User: What chemical problem does this site on a TsaA-like domain-containing protein pose for a nanobody?
Target: MEINPIGTAYKKESSDIMKIEIRQDYAEGLEGIDSLKEIVILYWMHELGKKERKKLKVHPRGDPTRPLAGVFTLRSPLRPNPIGVTKVRLVGREENSLFVEGLDAFDESPVVDIKKA
Starting nanobody: QVQLVESGGGLVQAGGSLRLSCAASGSVSNINLFGWYRQAPGKQRDFLAVILRPGVAFYADSVKGRFTISRDNAKNTAYLQMNSLKVEDTAVYYCAAKPSPRSRKKYWGQGTQVTVSS

Model: It mixes greasy and charged surfaces. The target's strands expose I17, V91 and F99 near lysines, acids and open backbone groups, so a binder has to cover hydrocarbon while satisfying polar neighbours. Every structure and binding outcome here is predicted, not measured. Numbering runs sequentially along each chain, with no antibody scheme.

User: The starting design is our reference, the best so far. In its CDR2, L52 rests on the target's V91 and F99, and Y59 grazes K12. Will the target be bound less tightly after L52M and Y59H?

Model: Yes, less tightly, by prediction. M52 keeps F99 but trades V91 for I17, while H59 still grazes K12. Flexible methionine may fill this patch less snugly than leucine.

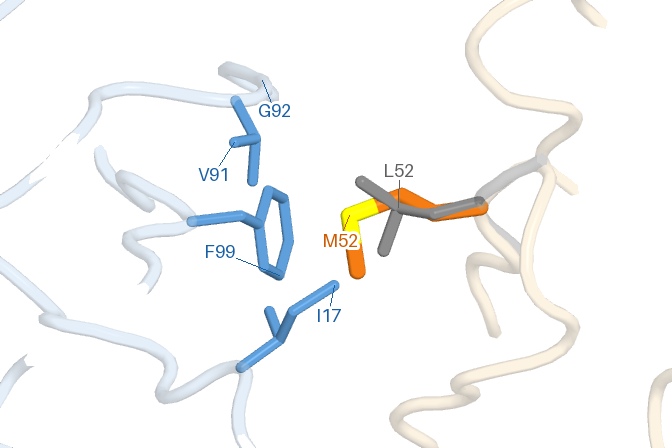
L52M near target I17, V91 and F99, with the old side chain gray, the new one orange and target residues blue. The close-ups each come from a single predicted structure, whose polar contacts are dashed; some don't hold up in repeat predictions, and the text doesn't count them.

User: In CDR3, P101 lies against the target's V91, and K106 forms salt bridges with E94 and E95. Comment on whether P101A with K106W favours or disfavours binding.

Model: It strongly disfavours predicted binding, and no reliable pose emerges. Alanine loosens the loop and tryptophan cannot pair with the acids, so either could be responsible.

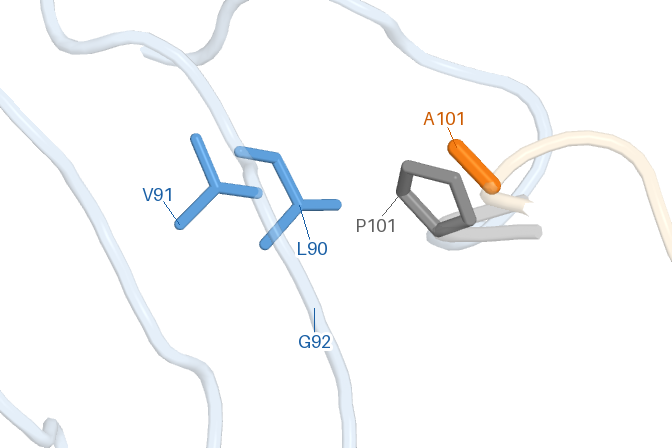
P101A, overlaid on the reference pose, near target L90, V91 and G92.

User: Binder F58 covers the target's I17, K19 and F99, while S103 brushes D34. Can you tell me whether F58K with S103G improves or worsens binding?

Model: It worsens predicted binding greatly, leaving the placement uncertain. Replacing a ring with a positive charge beside the target's K12 and K19 is a plausible cause, though glycine may also slacken CDR3.

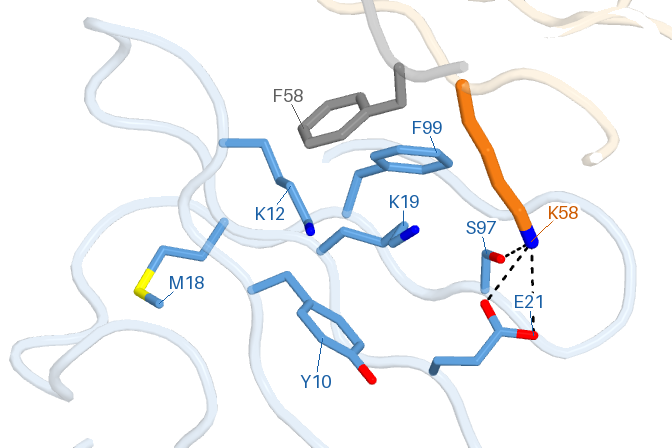
F58K near target K12, K19 and F99.

User: Besides F58 on that patch, binder L33 skims the target's R93 and E94, and R104 leans on D34. Good or bad for binding: L33T, F58L and R104K?

Model: Very bad, as modelled, with no dependable pose. Leucine stays greasy but lacks a flat face, which hints that shape matters at 58, although the other substitutions cloud that reading.

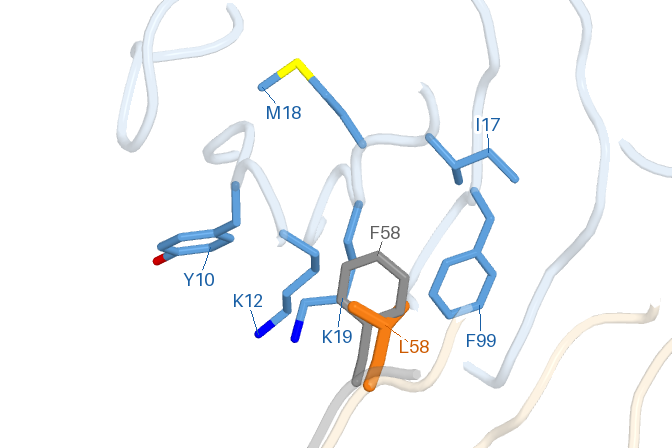
F58L near target I17, K19 and F99.

User: Binder V56 touches the target's S15 and I17, R102 touches D34 and S35, and K106 pairs with E94 and E95. Is the V56G, R102S, K106M variant a weaker or stronger partner?

Model: Much weaker, the prediction suggests, and it finds no convincing placement. Stripping a greasy contact and positive charges near target acids probably removes too much support.

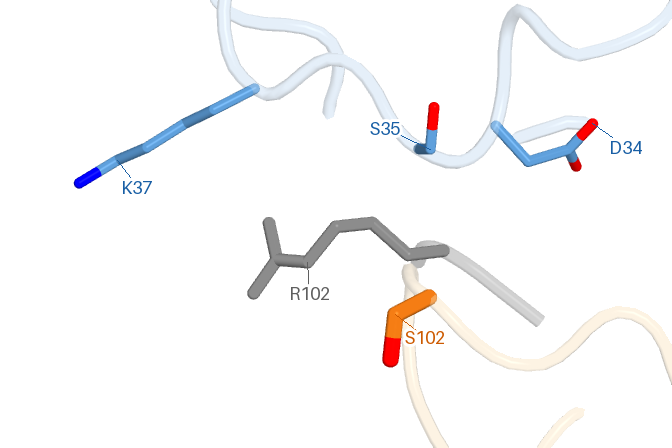
R102S, superimposed on the reference pose, near target D34, S35 and K37.

User: Binder A57 only just reaches the target's K12, F58 covers the F99 patch, and R102 meets D34 and S35. Rate A57Y, F58W and R102K together as positive, negative or null for affinity.

Model: Negative, most likely, in the prediction. The pose is too uncertain to show whether the added CDR2 bulk or the loss of arginine's hydrogen-bonding head is to blame.

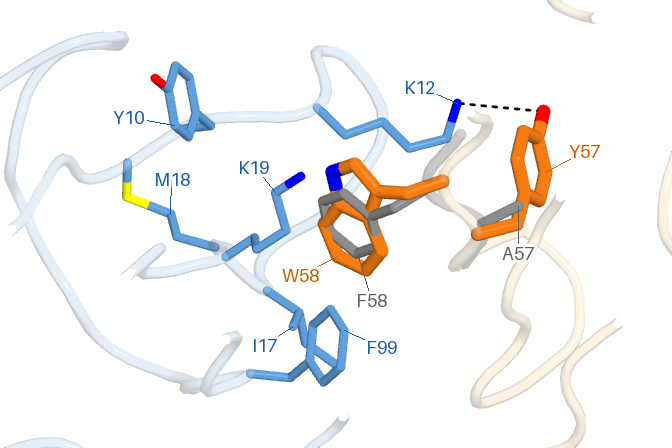
F58W and A57Y near target K12, I17, K19 and F99.

User: Binder L52 sits on V91 and F99, and V56 on S15 and I17. Will the target be bound less tightly after L52I and V56P?

Model: Yes, looser binding is expected. I52 retains only F99, and P56 only I17. Both remain hydrophobic, so the cost probably comes from their altered shapes.

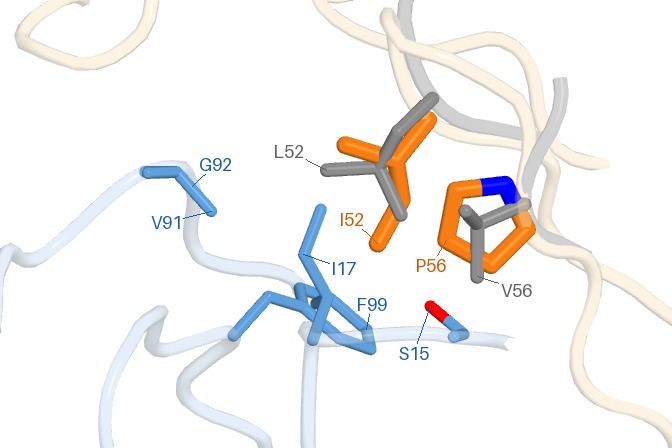
L52I and V56P near target S15, I17, V91 and F99.

User: Binder L33 skims the target's R93 and E94, while K98 hydrogen-bonds to the R93 backbone. Does L33Q with K98N favour or disfavour binding?

Model: It favours predicted binding, and this variant becomes the reference. Q33 takes over the bond to the R93 backbone, while N98 makes no lasting contact. Binder R102 exchanges its packing on D34 and S35 for hydrogen bonds to the D34 and L90 backbones, and L52 shifts from V91 to I17. A neutral amide may suit this polar strand edge better than leucine or a lysine near R93, but the substitutions cannot be credited separately.

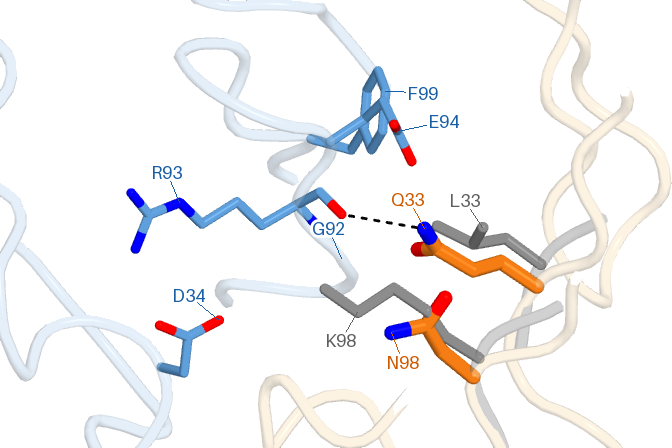
L33Q and K98N near target G92, R93 and E94.

User: In this reference, P54 grazes the target's I17, and R104 lies against D34 and the like-charged R93. Do P54L and R104S improve or worsen binding?

Model: They worsen it sharply in the model, and no trustworthy pose remains. Losing arginine's packing or proline's rigidity may outweigh any relief from repulsion.

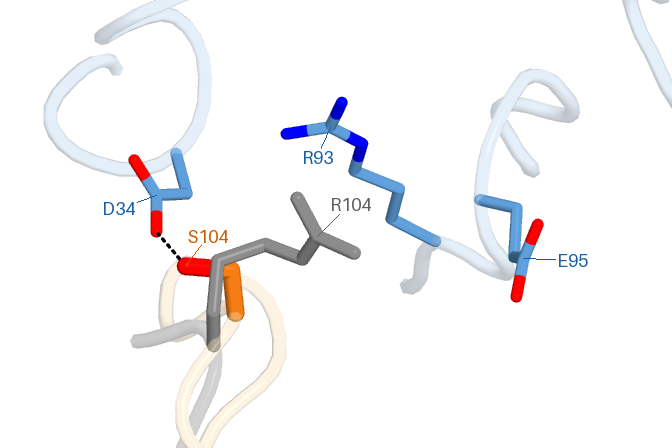
R104S near target D34, R93 and E95.

User: The backbone of binder A57 now hydrogen-bonds to the target's K12, F58 covers K12, K19 and F99, and Y59 brushes K12. Good or bad for binding: A57D, F58W and Y59N?

Model: Good, by prediction, and all three carry into the new reference. D57 keeps the backbone bond, W58 covers the same residues, N59 has no steady contact, and L52 returns from I17 to V91. The larger ring may cover the lysine stems better, and aspartate may suit their charge. Tryptophan also appeared in an earlier losing step, so its company seems to matter.

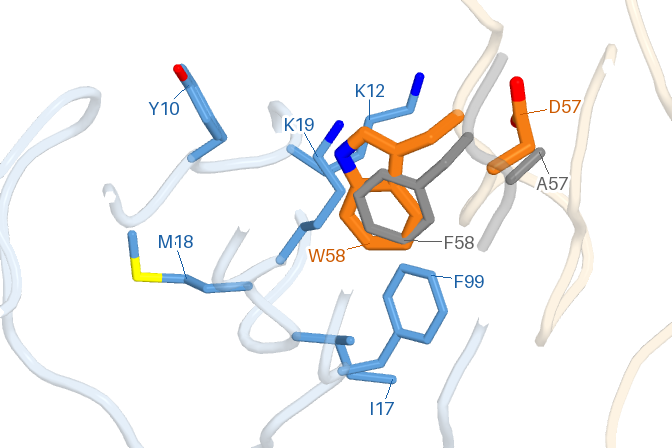
F58W and A57D near target K12, K19 and F99.

User: Binder L52 is back on the target's V91 and F99, and R53 just reaches I17. Is the L52S, R53N variant a weaker or stronger partner?

Model: Far weaker, it appears from the prediction, with no settled pose. Small, polar serine probably leaves the greasy patch uncovered, though R53N may contribute.

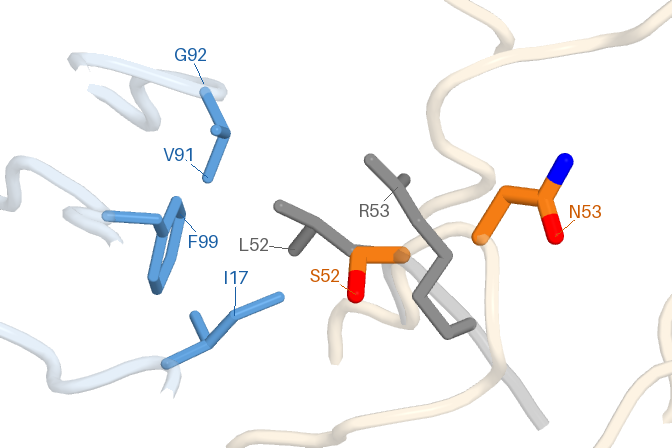
L52S and R53N, overlaid on the reference pose, near target I17, V91 and F99.

User: Binder D57 holds the target's K12 through its backbone. R102 bonds to the D34 and L90 backbones and rests on K37. How do D57G and R102D rate for affinity?

Model: Negative, most likely, as computed. G57 preserves the K12 bond, but D102 loses arginine's bonds and puts an acid near the target's D34. Binder S103 gains a backbone bond to D34, and L52 slips from V91 to I17 again. Lost bonds and charge repulsion are the likely costs.

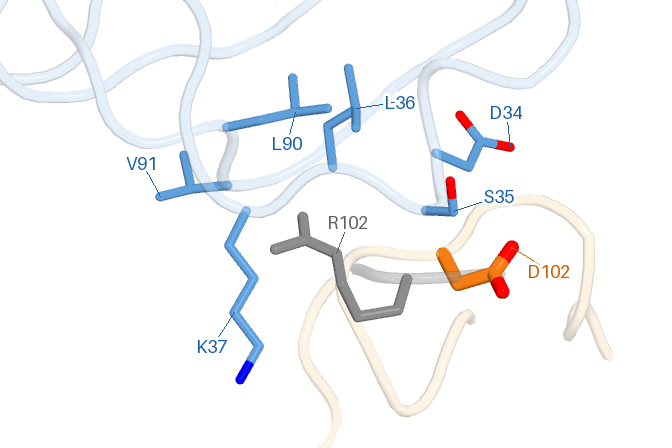
R102D near target D34, K37 and L90.

User: Binder L52 covers V91 and F99, D57 bonds to K12, and R102 bridges the D34 and L90 backbones. Will the target be bound less tightly after L52M, D57T and R102Y?

Model: Yes, much less tightly, according to the model. M52 keeps its partners and adds G92, and binder R53 gains a salt bridge to the target's E101. However, T57 loses K12 and only grazes I17, while Y102 merely brushes D34 and L90. The added contacts apparently cannot replace the hydrogen bonds.

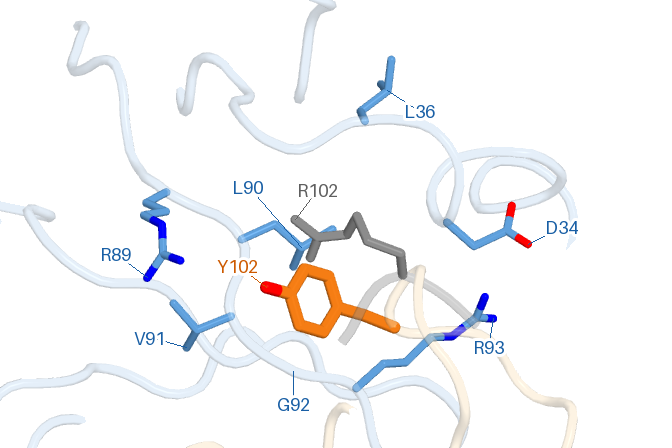
R102Y near target D34, L90 and V91.

User: Binder Q33 bonds to the target's R93 backbone, W58 covers K12, K19 and F99, and P101 meets V91. Comment on whether Q33L, W58F and P101V favour or disfavour binding.

Model: They heavily disfavour predicted binding. F58 keeps the same partners and V101 adds L90, but L33 cannot make the R93 bond. Binder R102 loses its L90 bond, Y37 stops packing on E94, and R53 nears the like-charged target R89. Weakened polar anchoring may explain the drop.

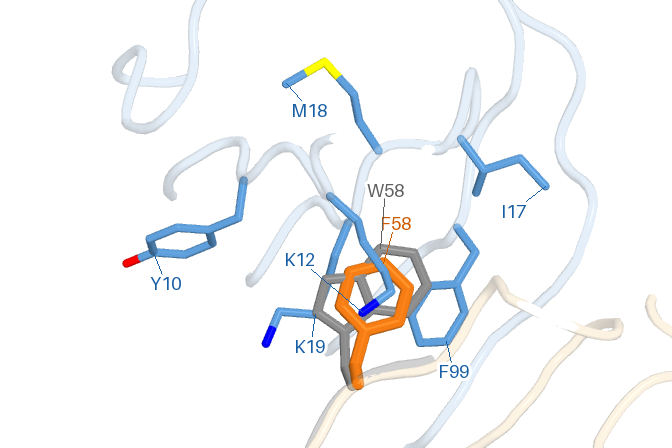
W58F near target K12, K19 and F99.

User: Binder N32 hydrogen-bonds to the target's V91 backbone, W58 covers the F99 patch, and R104 lies on D34 and R93. Can you tell me whether N32S, W58E and R104A improve or worsen binding?

Model: They worsen modelled binding severely, and the pose becomes unreliable. Glutamate might complement the lysines, but it cannot cover F99 as a ring does, and the other contacts are trimmed at the same time.

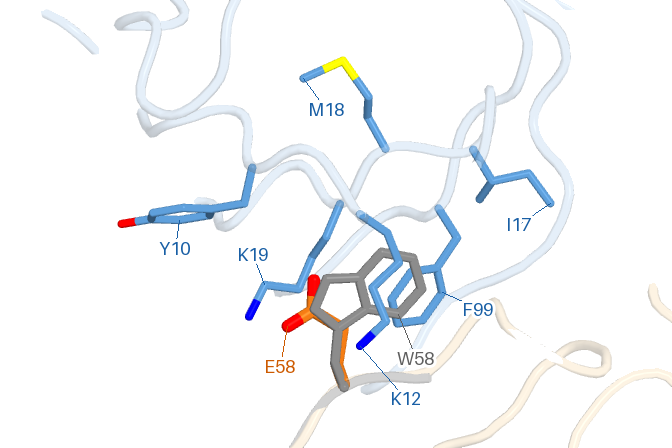
W58E, superimposed on the reference pose, near target K12, K19 and F99.

User: Binder N32 bonds to the V91 backbone, and L52 rests on V91 and F99. Good or bad for binding: N32S with L52I?

Model: Very bad, the prediction says. S32 makes no stable contact, I52 keeps only V91, and R102 loses its L90 bond. Serine is probably too short to reach the strand, and isoleucine again fails to span both of leucine's partners.

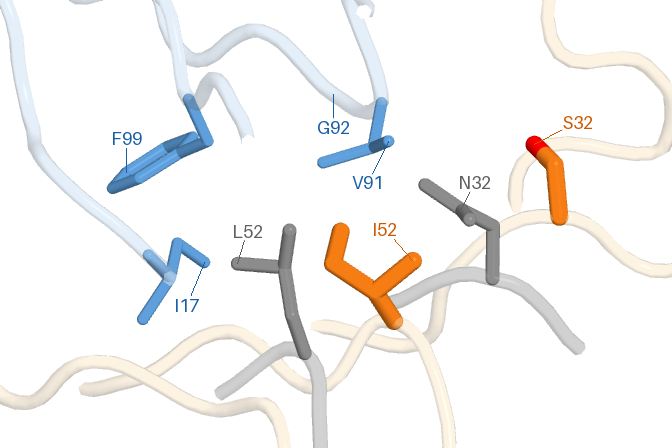
L52I and N32S near target V91, G92 and F99.

User: Binder L52 touches V91 and F99, V56 touches I17, and D57 bonds to K12. Is the L52D, V56Y, D57S variant a weaker or stronger partner for the target?

Model: It is predicted to be far weaker, with no credible pose. Burying aspartate against hydrocarbon is usually costly, and tyrosine may crowd the space beside I17.

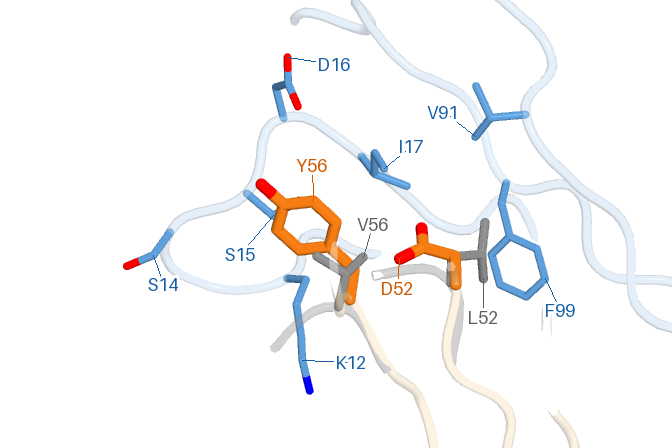
V56Y and L52D, overlaid on the reference pose, near target I17, V91 and F99.

User: Binder N32 and R102 bond to the target's backbone, and W58 covers K12, K19 and F99. Rate N32D, W58Y and R102V for affinity.

Model: Strongly negative, most likely, and the predicted placement is uncertain. Neither aspartate nor valine can donate a side-chain hydrogen bond to a backbone carbonyl, so the loss need not reflect the tyrosine.

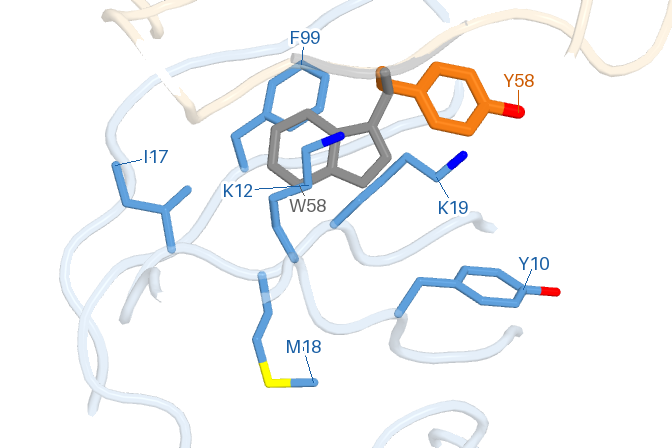
W58Y, superimposed on the reference pose, near target K12, K19 and F99.

User: Which design is best overall?

Model: The reference carrying L33Q, A57D, F58W, Y59N and K98N. It is predicted to bind far better than the start, with moderate confidence in its interface.
Final nanobody: QVQLVESGGGLVQAGGSLRLSCAASGSVSNINQFGWYRQAPGKQRDFLAVILRPGVDWNADSVKGRFTISRDNAKNTAYLQMNSLKVEDTAVYYCAANPSPRSRKKYWGQGTQVTVSS

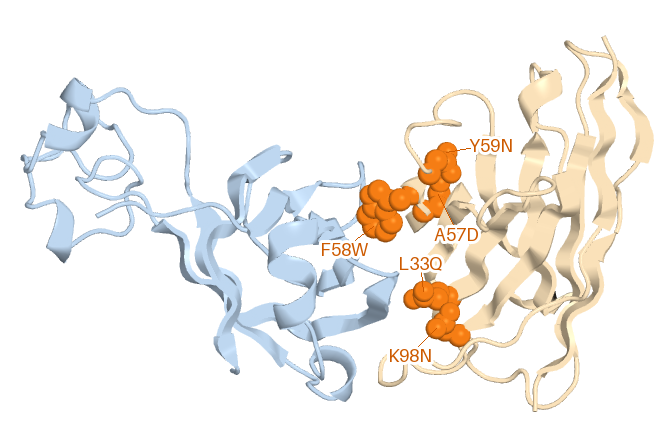
The final complex, with the target pale blue, the binder pale orange and side chains that differ from the start as orange spheres.

User: What does this target want from a binder?

Model: The predictions favour hydrophobic cover flanked by hydrogen bonds to the target's backbone, though every step combines substitutions, so single-position preferences are inferences. For cover, they favour binder L52 across V91 and F99, compact V56 on I17, P101 on V91, and a broad ring, W58 in the best design, over K12, K19 and F99.

For polar anchoring, they favour the amides N32 and Q33 against the V91 and R93 backbones, R102 reaching those of D34 and L90, and a backbone bond from position 57 to K12. The best design also keeps R104 on D34 and R93, and K106 paired with E94. Framework Y37 and F47 meet E94 and V50 meets F99, but these are never varied.

The predictions argue against polar or differently shaped residues at 52, non-aromatic ones at 58, an acid near the target's D34, and losing the hydrogen-bond donors at 32, 33 and 102.